Q: Which residue stands out at this site on the bacterial spore protein SP21?

A: A glutamate on a strand, which the starting antibody Fv hydrogen-bonds through the backbone of its heavy-chain CDR-H3. All structures and binding effects here come from computation rather than measurement.

Q: These are the sequences, numbered sequentially along each chain.

Target: MRYRRLTYTYTVTTSLPPWETFARPSVPPTHAWRPDADVFETREAYTVIVDLAGVTEDEVELLLYPNALVVQGARRPPRQEADGVYHVAGIRYGPFRLEVGFASAVVAERVTAHLERGMLRIELPKVGGAR

Starting design: VH: QVQLQQSDAELVKPGASVKISCKASGYQFFISLEHWVKQKPEQGLEWIGYIKINTGKTKYNEKFKGKATLTADKSSSTAYMQLNSLTSEDSAVYFCKMLFLPYWGQGTTLTVSS VL: DIVMTQSQKFMSTSLGNRVSVTCKASQNVDYYLAWFQQKPGQSPKTLIYSASFRASGVPDRFTGSGSGTDFTLTINNVQSEDLAEYFCQQTYSYPYTFGGGTKLEIK

Predicted complex (target, then binder):
Amino acid sequence: MRYRRLTYTYTVTTSLPPWETFARPSVPPTHAWRPDADVFETREAYTVIVDLAGVTEDEVELLLYPNALVVQGARRPPRQEADGVYHVAGIRYGPFRLEVGFASAVVAERVTAHLERGMLRIELPKVGGAR
Amino acid sequence: QVQLQQSDAELVKPGASVKISCKASGYQFFISLEHWVKQKPEQGLEWIGYIKINTGKTKYNEKFKGKATLTADKSSSTAYMQLNSLTSEDSAVYFCKMLFLPYWGQGTTLTVSS
Amino acid sequence: DIVMTQSQKFMSTSLGNRVSVTCKASQNVDYYLAWFQQKPGQSPKTLIYSASFRASGVPDRFTGSGSGTDFTLTINNVQSEDLAEYFCQQTYSYPYTFGGGTKLEIK
């Protein structure tokens, strides 16, 4: 499975004041949202970079298959005062899931993952890659 | 498919220590937090803590600090829980599990008997 | 610690009925709530996570709802294999705490 780019556009209409047009639901959607991600490939390895801003290491789990990677977890919304109102609520919160397929098999015991400043970076050496 | 395989049931004497293992197996290994849970008959479930297999980072429920020690062997994708200074209150079934992925170990029964 | 309360320890129903298992948190946990099913002699099985997201392989007749402090697991069209104990767990803050469980019996 090759990388698929998913583009999301958020539009605010001007027929109403922006804050009156939008409200954040108190209940998250029932479907997992899909994080944006880049997949980079060399002869030796894949690098997957997942945008998980606001997600901590305790909130994400990885499952690695020979030719696929699953990234799953949840992003917590900020706590807000009960008497407040959102004027714009465009950030996706709640459960997320990303599946990435690879043409070449990877060496699981050499895979590394690091979450820093909201970016999950995963290095996946290929079977038969350089030593 | 992924499996979390735990070590066999243990019968031990008070004051001893025990080390319970949880090995991830299947088509691939995983990089995740392994959570540990205690279940006593009629008392339900208690969260003990977690360990991140790839770094050894741990978090404990304060109730279990000093009782439980979590370690990991990254090369074998195995997490371990050592329980120290055992008493009859430690007799329970212990599970390892993942948080977001739906995998639980089969449980390890610990019986502490004089 | 956040106390999770399942006020009904036992529930009884008939095949085909709808049942609702409730879980109340002592403070706000947003939607960080999981539901588990444990059949006699077995390890728990994840049914629902994040309050309403059904785990892979779980039948559509299981639905989770609620947020904040009040949560419900609804089982539609109860089947004989649904004989089990049902637990909630909050995953909002450490320590992650469980409800006391609700045993479902089928007449």
């Amino acid at each position: 499975m090759r990388y698929r780019r998913l583009t999301y556009t958020y539009t605010v209409t001007t027929s109403l004041p922006p804050w009156e047009t939008f409200a954040r639901p108190s209940v998250p959607p029932t479907h997992a949202w899909r994080p944006d991600a880049d997949v980079f490939e060399t002869r030796e390895a894949y690098t997957v970079i997942v945008d998980l801003a606001g997600v901590t290491e305790d909130e994400v789990e990885l499952l690695l298959y020979p030719n696929a990677l699953v990234v799953q977890g949840a992003r917590r919304p900020p706590r807000q005062e009960a008497d407040g109102v959102y004027h714009v609520a465009g950030i996706r919160y709640g459960p997320f899931r990303l599946e990435v397929g690879f043409a070449s098999a990877v060496v699981a015991e050499r895979v590394t993952a690091h979450l820093e400043r909201g970016m999950l970076r995963i290095e996946l050496p290929k079977v038969g890659g350089a030593r | 498919q992924v499996q979390l395989q735990q070590s066999d049931a243990e019968l031990v004497k008070p004051g001893a220590s025990v080390k319970i293992s949880c090995k991830a197996s299947g088509y691939q290994f995983f990089i995740s937090l392994e959570h540990w849970v205690k279940q006593k008959p009629e008392q339900g479930l208690e969260w003990i803590g977690y360990i991140k297999i790839n770094t050894g980072k741990t978090k404990y429920n304060e109730k279990f600090k000093g009782k439980a020690t979590l370690t990991a062997d990254k090369s074998s994708s195995t997490a371990y829980m050592q329980l120290n200074s055992l008493t009859s209150e430690d007799s329970a079934v212990y599970f390892c599990k993942m948080l977001f992925l739906p995998y639980w170990g089969q449980g390890t029964t610990l019986t502490v008997s004089s | 610690d956040i106390v999770m309360t399942q006020s009904q320890k036992f529930m009884s129903t008939s095949l085909g009925n709808r049942v609702s298992v409730t879980c109340k948190a002592s403070q706000n946990v947003d939607y960080y709530l999981a539901w588990f099913q444990q059949k006699p002699g077995q390890s728990p099985k994840t049914l629902i996570y994040s309050a309403s997201f059904r785990a892979s392989g779980v039948p559509d007749r299981f639905t989770g709802s609620g947020s904040g402090t009040d949560f419900t697991l609804t089982i539609n069209n109860v089947q004989s294999e649904d004989l089990a104990e049902y637990f909630c767990q909050q995953t909002y803050s450490y320590p992650y705490t469980f409800g006391g469980g609700t045993k479902l019996e089928i007449k």

Light-chain Phe53 in CDR-L2 rests on the target's Thr30, His31, Ala32 and Pro95. What does Phe53Val do to the interaction?

A: It is predicted to tighten it. Valine keeps Thr30 and His31, gives up Ala32 and Pro95, and reaches Pro29. A compact side chain may sit more easily against this proline-rich loop. The heavy chain also gains backbone hydrogen bonds with the target's Glu61 and Leu62, though light-chain Tyr32 loses its bonds near Arg76. This becomes the working design.

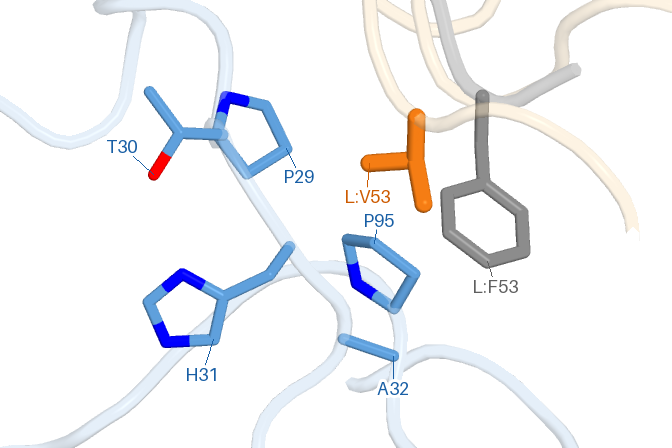
Light-chain Phe53Val beside target Pro29, Thr30, His31, Ala32 and Pro95, with the old side chain gray, the new one orange and the target's residues blue. Here and below, any dashes link polar atoms that lie close in one sampled model; the discussion ignores those that don't recur across predictions.

Q: The backbone of light-chain Tyr92, in CDR-L3, hydrogen-bonds to the target's Arg76. How does Tyr92Asp rank against the working design?

A: They look equivalent in the predictions. Aspartate keeps that bond and adds a salt bridge to Arg76, but the attraction may only repay the cost of stripping water from the charges. Tyrosine stays.

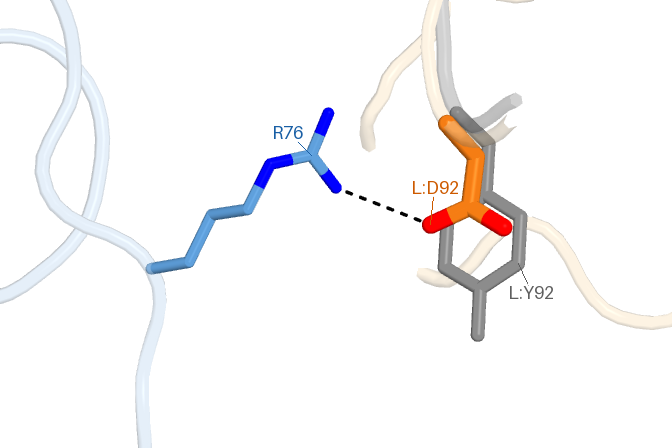
Light-chain Tyr92Asp beside target Arg76.

Q: Heavy-chain Ile31 in CDR-H1 touches the target's Val60 and Leu62, pairing backbones with the latter. Is Ile31Met going to bind worse?

A: No, about equally in the model. Methionine still touches Leu62 and reaches Leu120, but loses Val60 and the backbone bond. That looks like an even trade, and the substitution is not kept.

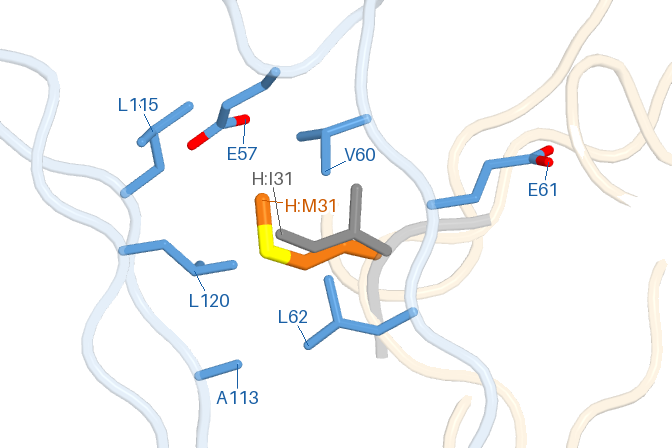
Heavy-chain Ile31Met amid target residues including Val60, Leu62 and Leu120.

Q: Take heavy-chain Phe30Pro and Leu101Trp with light-chain Tyr32Arg and Tyr49Gly. Phe30 pairs backbones with the target's Leu62 and contacts Leu62, Leu64 and Val111. Leu101 bonds to Glu61 through its backbone and touches Leu63 and Gln72, while Tyr32 lies against Arg76 and Tyr49 against Pro95. Does the set affect binding at all?

A: Yes, it greatly weakens predicted binding, and the model cannot place the antibody reliably. Proline lacks the amide hydrogen used in backbone pairing, tryptophan could crowd the strand, arginine could repel Arg76, and glycine leaves nothing to cover Pro95. Any of these might be responsible, and none is retained.

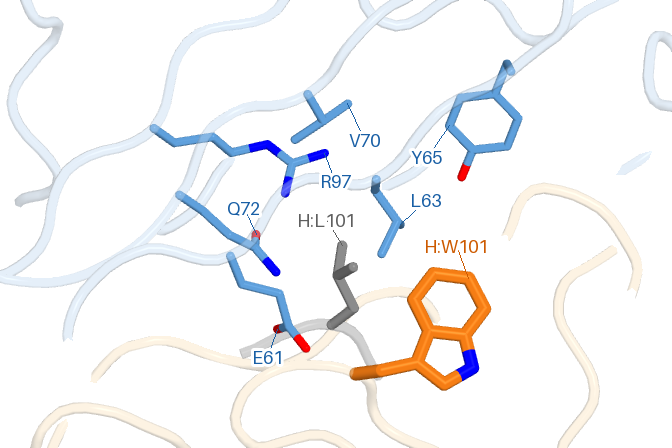
Heavy-chain Leu101Trp amid target residues including Glu61, Leu63 and Gln72.

Q: Light-chain Ser52 in CDR-L2 hydrogen-bonds to the backbone of the target's Pro29. Is Ser52Ala harmful or helpful?

A: Helpful, the prediction suggests. Alanine gives up the bond and nestles against Pro28 and Thr30, while light-chain Ser67 gains a hydrogen bond to the backbone of the target's Ser26. A small nonpolar group may suit this loop better than a hydroxyl. Ala52 joins the working design.

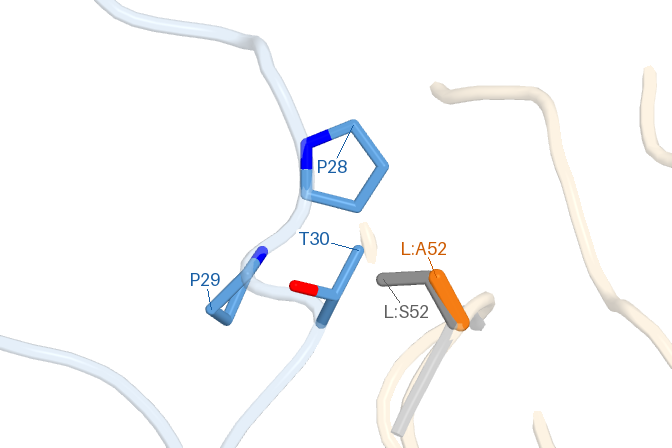
Light-chain Ser52Ala beside target Pro28, Pro29 and Thr30.

Q: Heavy-chain Lys52 in CDR-H2 forms salt bridges with the target's Glu57 and Asp58. Say what Lys52His does to the interaction.

A: The modelled interaction tightens. Both salt bridges go, and histidine hydrogen-bonds to the backbone of Glu57 instead. Heavy-chain Lys57 now touches Asp58, so a positive charge remains near the acidic loop. Perhaps the shorter, stiffer side chain loses less freedom on binding than lysine does. His52 is carried forward.

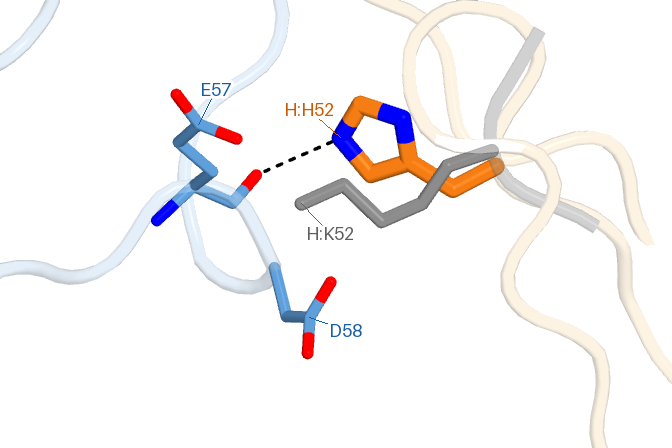
Heavy-chain Lys52His beside target Glu57 and Asp58.

Q: Light-chain Tyr49, a framework residue, leans on the target's Pro95. Which binds more strongly, Tyr49Phe or the working design?

A: The working design, by prediction. Phenylalanine still meets Pro95, while heavy-chain Leu33 and Phe100 lose their packing against the target's Glu61 and Val60, respectively. The local contacts don't explain why the hydroxyl matters. Tyr49 remains.

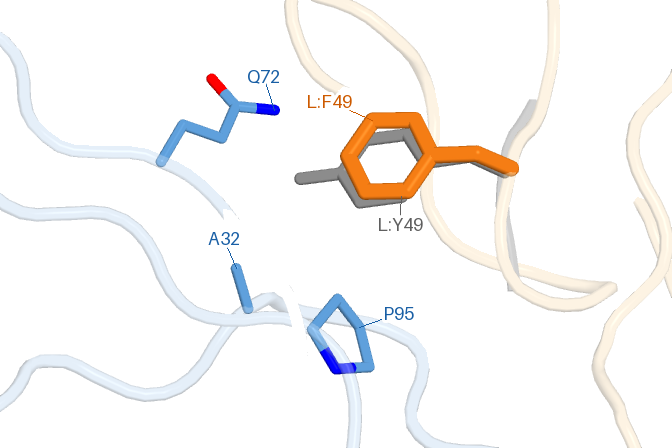
Light-chain Tyr49Phe with target Ala32, Gln72 and Pro95.

Q: Heavy-chain Leu99 in CDR-H3 engages the target through a backbone hydrogen bond to Glu61. Will Leu99Tyr bind worse?

A: Yes, it is expected to bind far worse. That bond survives and light-chain Tyr92 gains one to the target's Arg79, but heavy-chain Tyr103 loses its bond to Tyr65. The ring finds no new target contact, so its bulk may simply strain the loop's fit. The substitution is dropped.

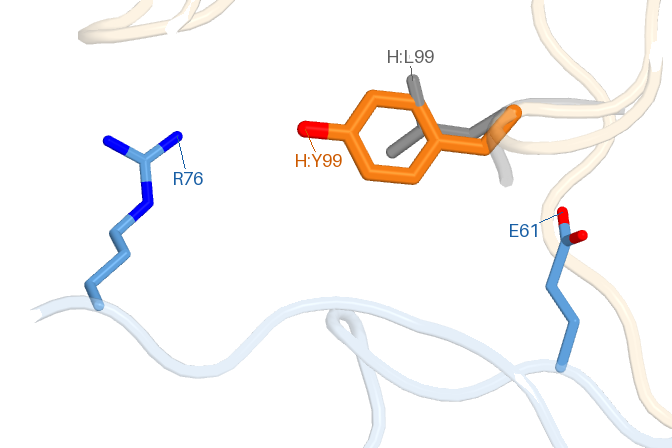
Heavy-chain Leu99Tyr with target Glu61 and Arg76.

Q: Consider heavy-chain Gln28Thr, Phe30Ile, Ile31Met and Leu101Ala together. Gln28 pairs backbones with the target's Leu64 and touches Ala108. Phe30 now only grazes Leu62, whereas Ile31 lies against it and pairs with its backbone. Leu101 has its backbone bond to Glu61 and contacts Glu61, Leu63 and Gln72. Do these do anything to binding?

A: Yes, they strengthen it in the model. Ile30 pairs backbones with Leu62 and fits against Leu62, Leu64 and Val111. Thr28, Met31 and Ala101 keep their backbone bonds, although Thr28 and Ala101 shed the earlier packing.

Threonine and isoleucine branch close to the backbone and favor extended conformations, which may help CDR-H1 lie along the target's strand. No single substitution can be credited, and Ile31Met alone looks neutral in the earlier design. All four enter the working design.

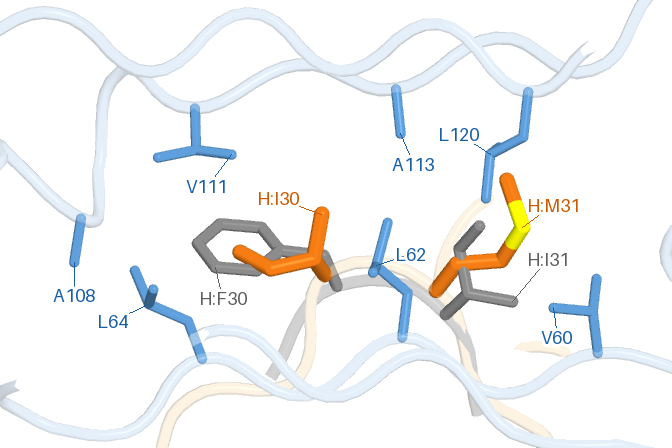
Heavy-chain Ile31Met and Phe30Ile amid target residues including Leu62, Leu64, Val111 and Ala113.

Q: Light-chain Thr91 in CDR-L3 makes a backbone hydrogen bond to the target's Arg76. Does Thr91Gly help or harm?

A: Neither, as computed. Glycine makes the same bond, suggesting that the side chain contributes little. A few contacts shift elsewhere with no net benefit, so threonine stays.

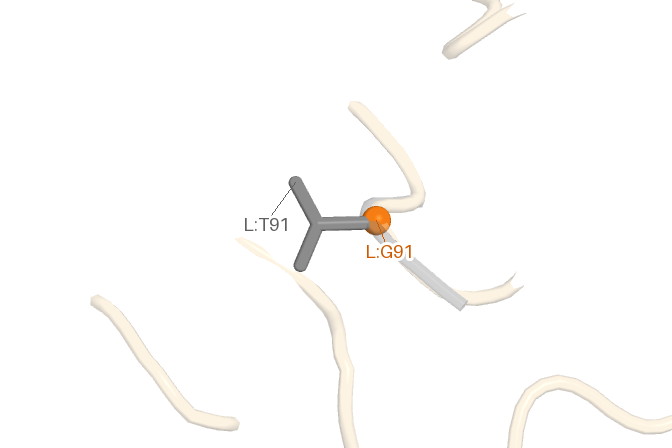
Light-chain Thr91Gly, with no target residue near enough to be drawn.

Q: Light-chain Tyr92 still bonds to the target's Arg76 through its backbone. What does Tyr92Asp do in the current working design?

A: Nothing notable; the predicted interaction holds. The backbone bond persists and the salt bridge to Arg76 forms again. Added charge seems to buy little here in either setting, and it is not adopted.

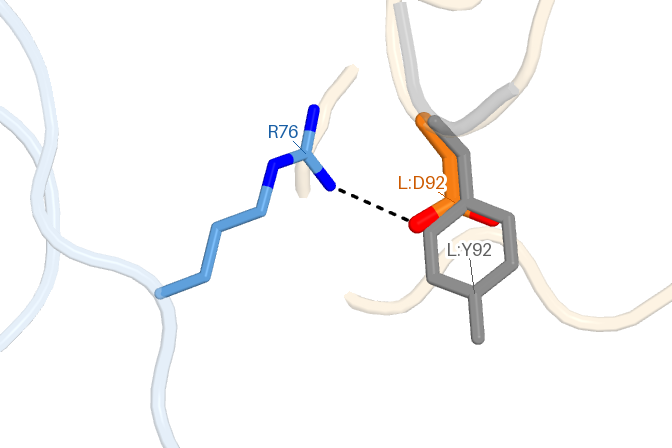
Light-chain Tyr92Asp next to target Arg76.

Q: Now heavy-chain Ile30Pro, Ser32Asp, Leu99Met and Tyr103Arg. Ile30 has its backbone pairing and hydrophobic contacts around the target's Leu62, and Ser32 brushes Glu61 and Leu63. Leu99 bonds to Glu61 through its backbone, and Tyr103 hydrogen-bonds to Tyr65. How does this design rank?

A: The working design is predicted to bind far more strongly, and the variant has no dependable bound arrangement. Proline could interrupt strand pairing, and aspartate would bring a negative charge close to Glu61. Both designs with proline at heavy-chain position 30 lose their placement, which is suggestive, but each carries other changes. The set is discarded.

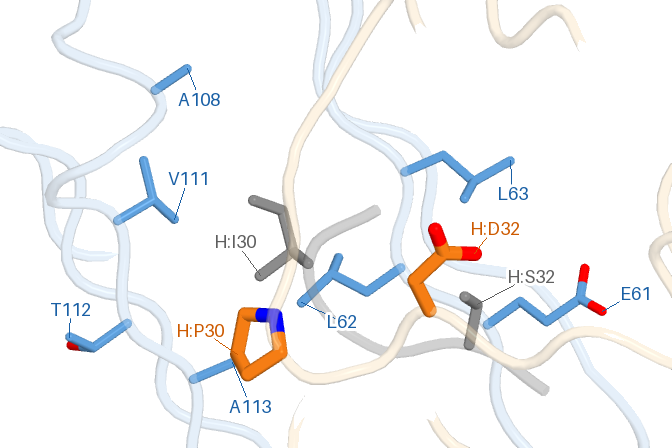
Heavy-chain Ile30Pro and Ser32Asp laid onto the earlier design's pose, near target residues including Glu61, Leu62, Leu63 and Val111.

Q: Heavy-chain Leu99 still offers the target's Glu61 just its backbone bond. Is Leu99Gly going to bind worse?

A: No, better, according to the prediction. Glycine keeps the bond. Elsewhere in the heavy chain, Leu33 bonds to Glu61 through its backbone, Tyr50 to Asp58 and His52 to the backbone of Glu57, though Phe100 loses Ala74. Since tyrosine fares so poorly here, removing bulk plausibly lets the loops settle around the acidic residues. Gly99 is kept.

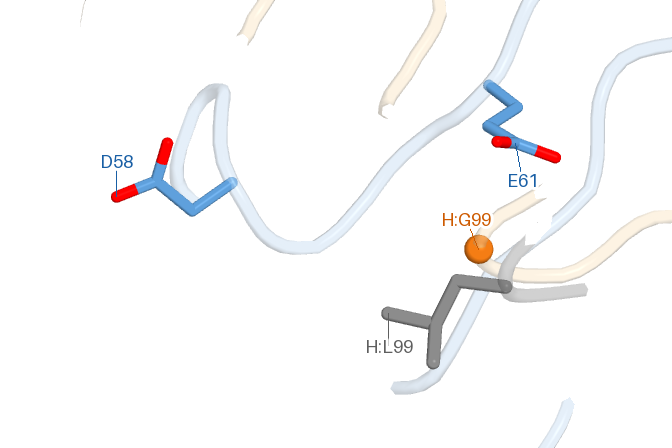
Heavy-chain Leu99Gly with target Asp58 and Glu61.

Q: What about heavy-chain Met31Ser and Lys57Leu with light-chain Tyr49Glu and Ala52Leu? Met31 pairs backbones with the target's Leu62 and touches Leu62 and Ala113. Lys57 forms a salt bridge with Asp58, Tyr49 covers Pro95, and Ala52 skims Pro28, Pro29 and Thr30. Does binding change?

A: Yes, computed binding weakens greatly. Ser31 keeps Leu62 but loses Ala113, Leu57 has no lasting target contact, and Glu49 scarcely reaches Pro95. Leu52 does pack against Pro28. Losing a salt bridge and hydrophobic cover together could explain the drop, though the individual shares are unknown. None is kept.

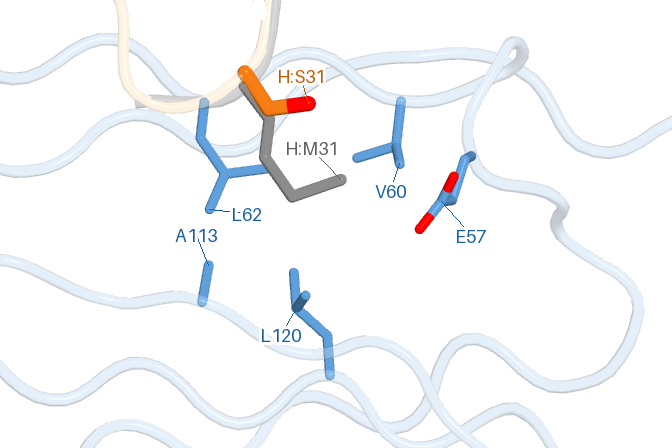
Heavy-chain Met31Ser amid target residues including Val60, Leu62, Ala113 and Leu120.

Q: Which design is best overall?

A: The one with heavy-chain Gln28Thr, Phe30Ile, Ile31Met, Lys52His, Leu99Gly and Leu101Ala, plus light-chain Ser52Ala and Phe53Val. It is predicted to bind far better than the start, with a confidently modelled interface.

Final design: VH: QVQLQQSDAELVKPGASVKISCKASGYTFIMSLEHWVKQKPEQGLEWIGYIHINTGKTKYNEKFKGKATLTADKSSSTAYMQLNSLTSEDSAVYFCKMGFAPYWGQGTTLTVSS VL: DIVMTQSQKFMSTSLGNRVSVTCKASQNVDYYLAWFQQKPGQSPKTLIYSAAVRASGVPDRFTGSGSGTDFTLTINNVQSEDLAEYFCQQTYSYPYTFGGGTKLEIK

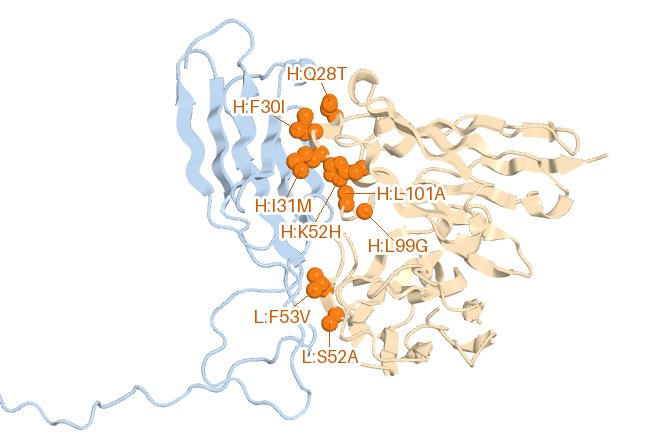
The whole final complex, with the target pale blue, the binder pale orange and side chains that differ from the start as orange spheres.

Q: What does this target want from a binder?

A: The predictions favor backbone hydrogen bonding along its Glu61 to Leu64 strand. Heavy-chain positions 28, 30 and 31 pair with that strand, with hydrophobic side chains at 30 and 31 covering Leu62, Leu64, Val111 and Ala113. Positions 99 to 101 hold Glu61, with glycine at 99, an aromatic ring at 100 and alanine sufficient at 101. Heavy-chain Tyr50, His52 and Lys57 give the acidic loop polar and positive partners, and Tyr103 meets Tyr65.

In the light chain, they favor small nonpolar residues at 52 and 53 against the proline-rich loop, and tyrosine at 49 over Pro95. Positions 91 and 92 hold Arg76 through their backbones, and an extra salt bridge there brings no predicted gain. Avoid bulk at heavy-chain 99 and loss of the hydroxyl at light-chain 49. With less certainty, avoid proline in the pairing stretch of CDR-H1 and negative charge beside Glu61.